Design review of a minibinder against a Bacteroidota single-stranded DNA-binding protein

Target sequence: MAGVNKVILLGNLGKDPVVRTIESGNKVANFSLATNRIFKGQDGNPVEETEWHNIVLWGRLAEIAEKYLNKGSKVYIEGRIRSRQYDDKEGIKRYITEIVGETMNMLGSRTDTNEHGQKSEPESTSMGETPIVEDDLPF

Starting binder sequence: GLVIESAEIEDEEDYYAIRIELNDGGKEFDFLVFIDKDEVEESFRALRRREDILKLMAREELDGSEEEIDRLFEVAFELAEEVRRRARQ

All structures and binding outcomes described here were computed, and none was measured in an assay.

The first candidate made the swap I53F in the binder's first helix, where Ile53 lay against the target's Tyr76. The variant was predicted to be neither stronger nor weaker than the starting design, which remained the template. Phe53 met the same tyrosine and gained no other partner.

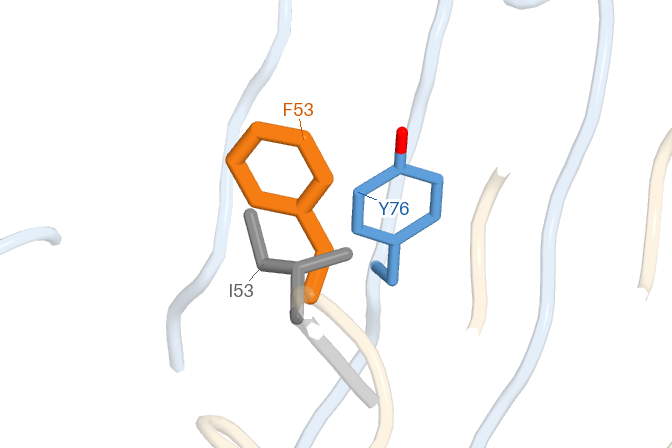
I53F beside the target's Tyr76, with the old side chain gray, the new one orange and target residues blue. These views use one predicted model apiece and draw its polar contacts as dashes; a bond that most other predictions lack is treated as absent in the text.

The next candidate combined D36E and E61R. Asp36, on the binder's third strand, formed a salt bridge with the target's Arg60, while Glu61, on the helix, paired with the target's Lys74, touched Leu107 and hydrogen-bonded to His116. The pair was a predicted setback and was dropped. Glu36 kept its salt bridge, but Arg61 retained only Leu107. Reversing a charge beside a lysine was the likelier cause, though neither swap was tried alone.

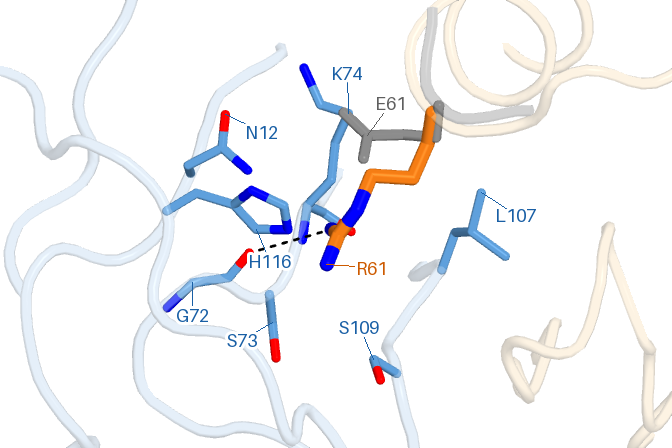
E61R with the target's Lys74, Leu107 and His116.

L22V and L32R came next. The binder's Leu22, on the second strand, only grazed the target's Leu107 and Arg110. Leu32, on the third, rested against the target's Tyr68 and Met106 and made a backbone hydrogen bond to the latter. With these swaps, binding was expected to be poorer, and the template stood. Arg32 kept those contacts, Val22 had none that lasted, and the binder's Phe29 came off Leu107. A charge in a hydrophobic patch may have been costly, as may the smaller residue at 22.

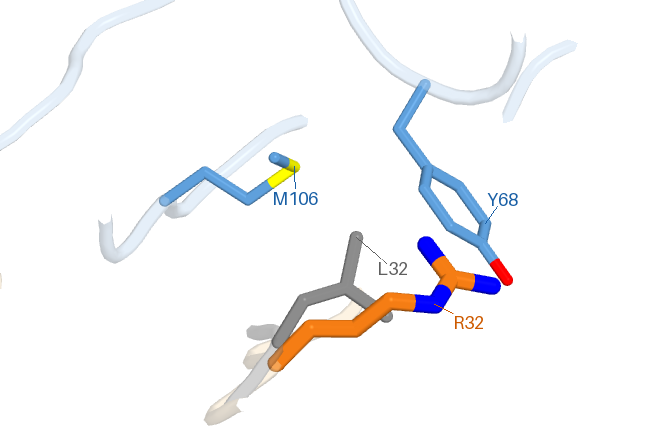
L32R against the target's Tyr68 and Met106.

Another candidate paired D36S with R50Q. Asp36 was bridged to the target's Arg60, and the helix residue Arg50 lay on the target's Tyr76 and Thr103 while pairing with Glu78. The modelled complex strengthened, and this became the template. Ser36 hydrogen-bonded to Arg60. Gln50 stayed on Tyr76 and hydrogen-bonded to Glu78, Thr103 and Asn105, while the binder's Arg49 took over the salt bridge to Glu78. An amide, which both donates and accepts hydrogen bonds, plausibly suited this polar cluster, but the credit could not be divided between the swaps.

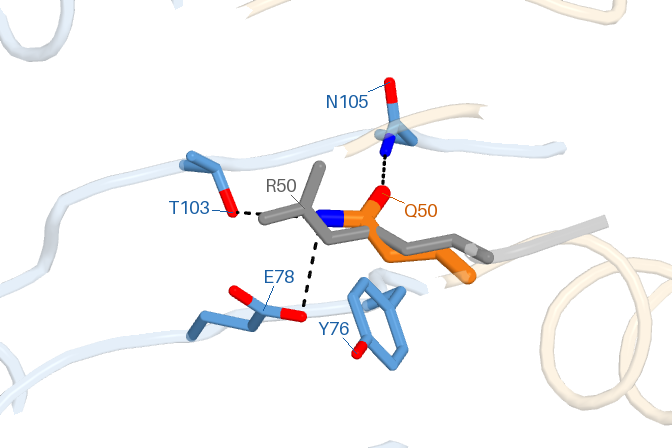
R50Q among the target's Tyr76, Glu78, Thr103 and Asn105.

Y15V and R19I both changed the binder's second strand, where Tyr15 touched the target's Arg60 and Ile64 and Arg19 brushed Tyr68. They yielded a binder predicted to grip less firmly than the template, so it was set aside. Val15 reached only Arg60, the binder's Ser36 lost its hydrogen bond to that arginine, and Ile19 remained peripheral. Valine was probably too small to cover the target's helix as tyrosine had.

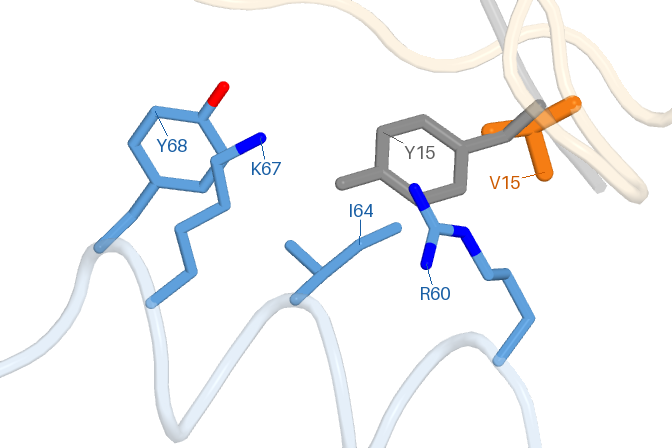
Y15V near the target's Arg60, Ile64, Lys67 and Tyr68.

A variant with L32A and F34L was then built from the template. On the binder's third strand, Leu32 contacted the target's Tyr68 and Met106, and Phe34 its Ile64 and Tyr68. It was computed to be much the weaker binder and was not kept. Ala32 still held Met106 and Leu34 still touched Ile64, but neither reached Tyr68. Shrinking both side chains likely left that ring poorly covered. The binder's Arg49 also lost its bridge to the target's Glu78.

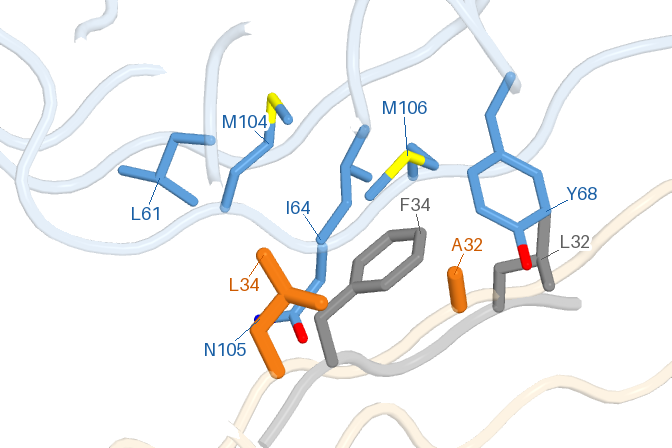
L32A and F34L facing the target's Ile64, Tyr68 and Met106.

L32Y, made alone, replaced the same leucine on the target's Tyr68 and Met106. It was a wash in the predictions, and the template was unchanged. Tyr32 preserved both contacts and the backbone hydrogen bond, suggesting that a large, uncharged side chain sufficed here, whether aliphatic or aromatic.

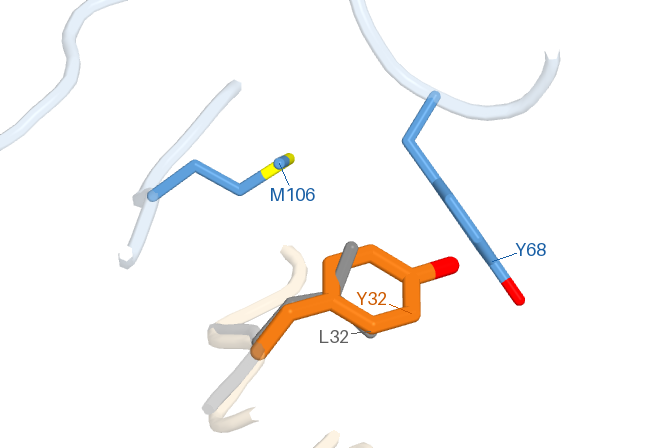
L32Y against the target's Tyr68 and Met106.

Y15I returned to the binder tyrosine that lay over the target's Arg60 and Ile64. Binding was expected to be poorer with this swap, and it was discarded. Ile15 kept only Ile64, and a new hydrogen bond from the binder's Glu12 to the target's Tyr68 did not compensate. Like valine, isoleucine seemed unable to replace the ring's broad surface.

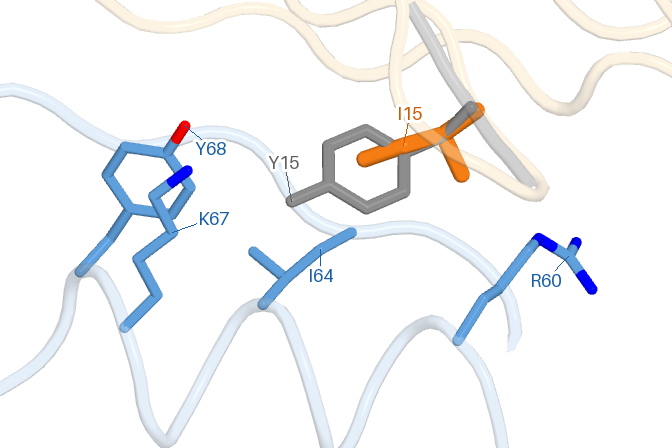
Y15I near the target's Arg60, Ile64, Lys67 and Tyr68.

The following candidate carried D30Q and L54Y. Asp30, on the binder's third strand, made a backbone hydrogen bond to the target's Gly108 and a salt bridge to Arg110; Leu54, on the helix, touched the target's Tyr76. The modelled complex weakened sharply, and the template stayed. Gln30 kept the backbone bond but lost the salt bridge. Tyr54 added a hydrogen bond to the target's Asn105, while the binder's Gln50 lost its bonds to Thr103 and Asn105. Either the missing charge or crowding by the larger ring could have been responsible.

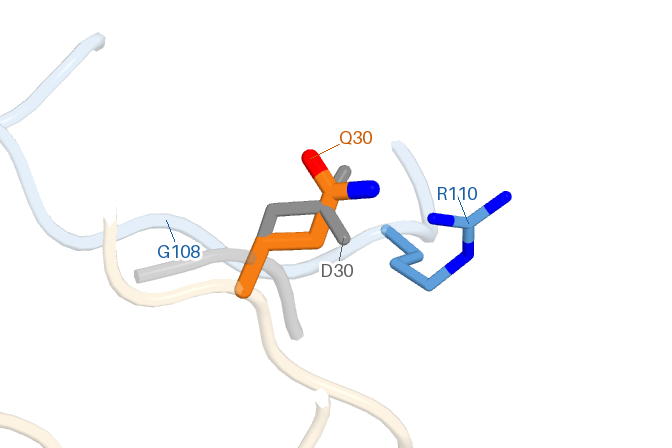
D30Q beside the target's Gly108 and Arg110.

S36M replaced the binder serine that hydrogen-bonded to the target's Arg60. It yielded a binder predicted to grip more firmly and became the template. Met36 lay along Arg60 and extended to the target's Leu61 and Ile64, while the binder's Glu39 picked up a salt bridge to Arg60 and Val33 met the target's Asn105. The flexible, nonpolar chain apparently reached hydrophobic surface that aspartate, glutamate and serine had left unused.

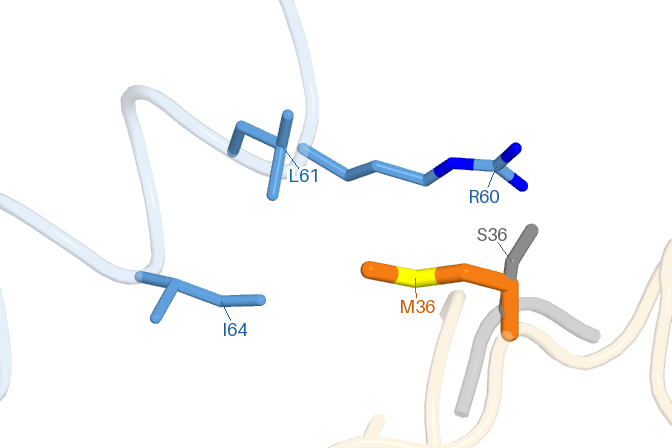
S36M with the target's Arg60, Leu61 and Ile64.

A variant with K27R and I53F was built from this template. The binder's Lys27, on the third strand, had no lasting target contact, and Ile53 sat on the target's Tyr76. It was the stronger binder by prediction and took over as the template. Arg27 likewise made no lasting contact, Phe53 stayed on Tyr76, and the binder's Leu56 newly touched the target's Leu10. The helix may have seated better, but I53F alone had been neutral earlier, and the contacts did not settle which swap mattered.

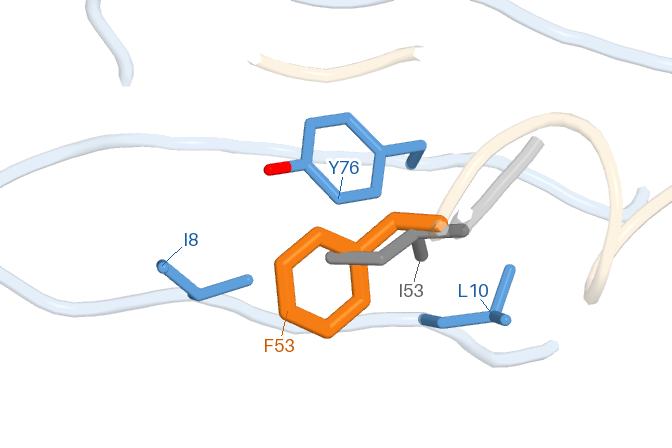
I53F near the target's Ile8, Leu10 and Tyr76.

D14G removed a binder loop aspartate that touched the target's Arg60 and sat near the like-charged Glu63. The swap was a predicted wash and was not adopted. Gly14 hardly reached Arg60, and the binder's Met36, Asp38 and Glu39 all lost contact with that arginine. Relief of the repulsion may have offset these losses, or the Arg60 contacts may have counted for little.

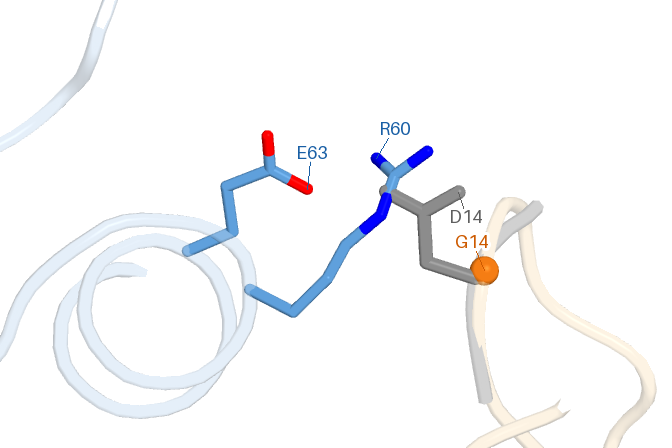
D14G near the target's Arg60 and Glu63.

D38E was then combined with L54I. The binder's loop residue Asp38 was bridged to the target's Arg60, and Leu54 rested on Tyr76. With both swaps, binding was expected to be poorer, so the template was retained. Glu38 kept the bridge, but Ile54 left Tyr76 and only skimmed the target's Asn105, from which the binder's Phe34 also withdrew. Isoleucine, branching closer to the backbone, may have fitted less well, though it was not tested separately.

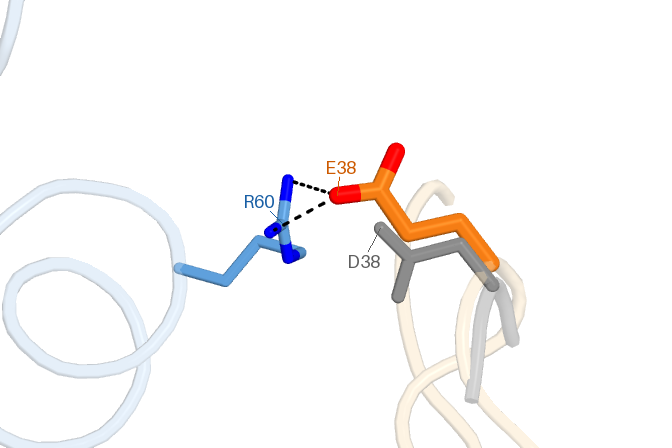
D38E beside the target's Arg60.

F29Y altered a residue on the binder's third strand that lay along the target's Leu107, Gly108 and Ser109, with a backbone hydrogen bond to Arg110. The modelled complex held as before, and the template kept its phenylalanine. Tyr29 reproduced all these contacts, so the hydroxyl appeared tolerated but idle.

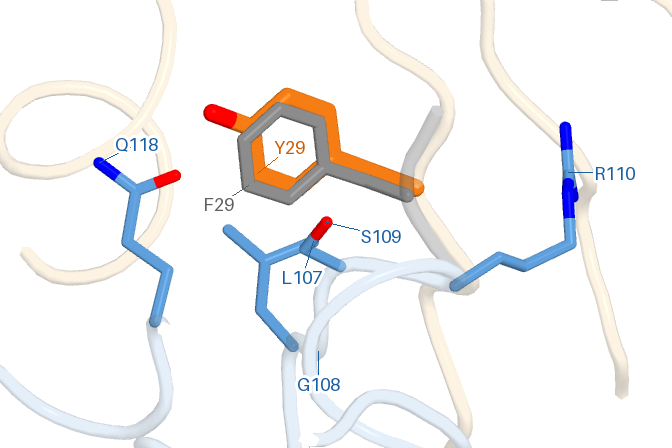
F29Y along the target's Leu107, Gly108, Ser109 and Arg110.

F31W and L54Y enlarged two binder residues, the strand's Phe31 on the target's Leu107 and the helix's Leu54 on Tyr76. They yielded a binder predicted to grip far less firmly, and were dropped. Trp31 stayed on Leu107 and Tyr54 touched both Tyr76 and Asn105, but the binder's Phe29, Val33 and Gln50 lost contacts with the target's Leu107, Asn105 and Thr103, respectively. Both candidates carrying Tyr54 had disturbed Gln50, which suggested crowding, although tryptophan could have contributed here.

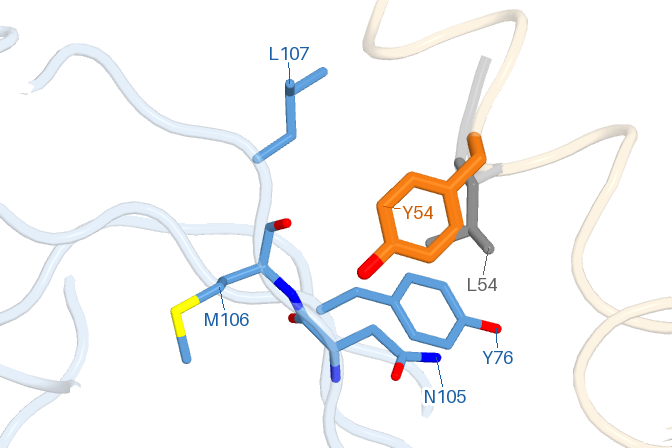
L54Y with the target's Tyr76, Asn105, Met106 and Leu107.

A variant with E12Y and E60K was built next. The binder's Glu12, in a loop, formed a salt bridge with the target's Lys67, and its Glu60, on the helix, formed one with the target's Lys74. This was the weaker binder by prediction and was set aside. Tyr12 leaned on Lys67 and hydrogen-bonded to the target's Tyr68, the binder's Tyr15 came off Tyr68, and Lys60 found no stable partner. Giving up both salt bridges probably outweighed the new bond.

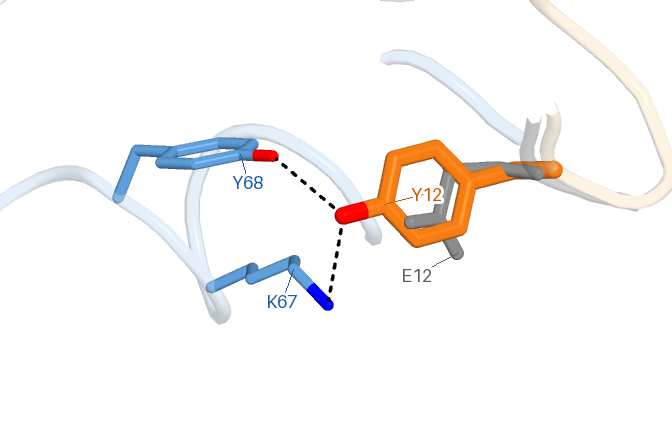
E12Y near the target's Lys67 and Tyr68.

Y15W was paired with R19I. In this template the binder's Tyr15 covered the target's Ile64 and Tyr68, and Arg19 had no lasting contact. The pair was a predicted wash and was not carried forward. Trp15 kept both contacts, added the target's Glu63 and hydrogen-bonded to Tyr68, while Ile19 stayed out of the interface. This fitted a preference for an aromatic ring at 15 and made R19I a less likely cause of the earlier loss with Y15V.

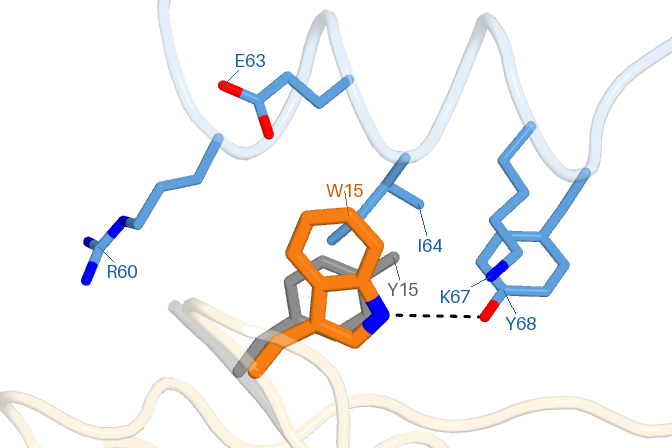
Y15W near the target's Arg60, Glu63, Ile64, Lys67 and Tyr68.

The best design overall carried K27R, D36M (by way of serine), R50Q and I53F. It was predicted to bind far better than the start, with a confidently modelled interface.

Final binder sequence: GLVIESAEIEDEEDYYAIRIELNDGGREFDFLVFIMKDEVEESFRALRRQEDFLKLMAREELDGSEEEIDRLFEVAFELAEEVRRRARQ

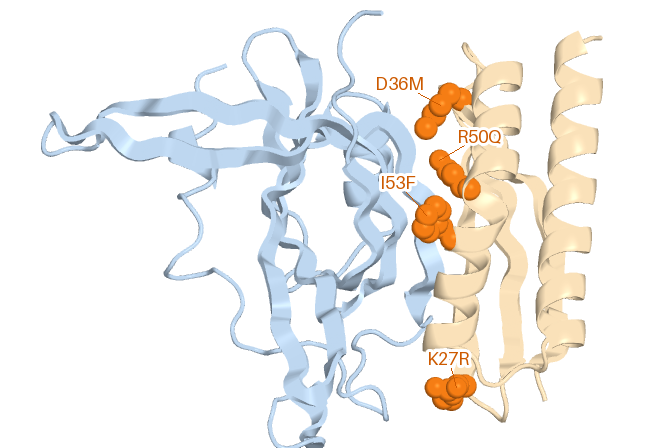
The final complex, with the target pale blue, the binder pale orange and side chains that differ from the start as orange spheres.

For this target, the predictions favored a binder strand, residues 28 to 34, making backbone hydrogen bonds along the target's Asn105 to Arg110, with hydrophobic side chains covering the surface on either side. Over the target's Leu61, Ile64 and Tyr68, they favored an aromatic ring at binder position 15, leucine or tyrosine at 32, phenylalanine at 34 and methionine at 36, the only gain traced to a single swap. Over the target's Leu107, the binder's Phe29 and Phe31 served, with tyrosine equally acceptable at 29.

On the binder's helix, the favored arrangement was glutamine at 50, bonding to the target's Glu78, Thr103 and Asn105, with Phe53 and Leu54 on the target's Tyr76 and Met57 over its Leu10. Around the edge, the predictions favored keeping acidic binder residues opposite the target's basic ones: Glu12 at Lys67, Asp30 at Arg110, and Glu60 and Glu61 at Lys74.

Predicted binding fell in candidates that neutralized or reversed those charges, put valine or isoleucine at 15, shrank 32 and 34 together, placed arginine at 32, or replaced Leu54 with tyrosine or isoleucine. Apart from Y15I, these swaps all came in pairs, so each is a change to be wary of, with its individual cost unknown.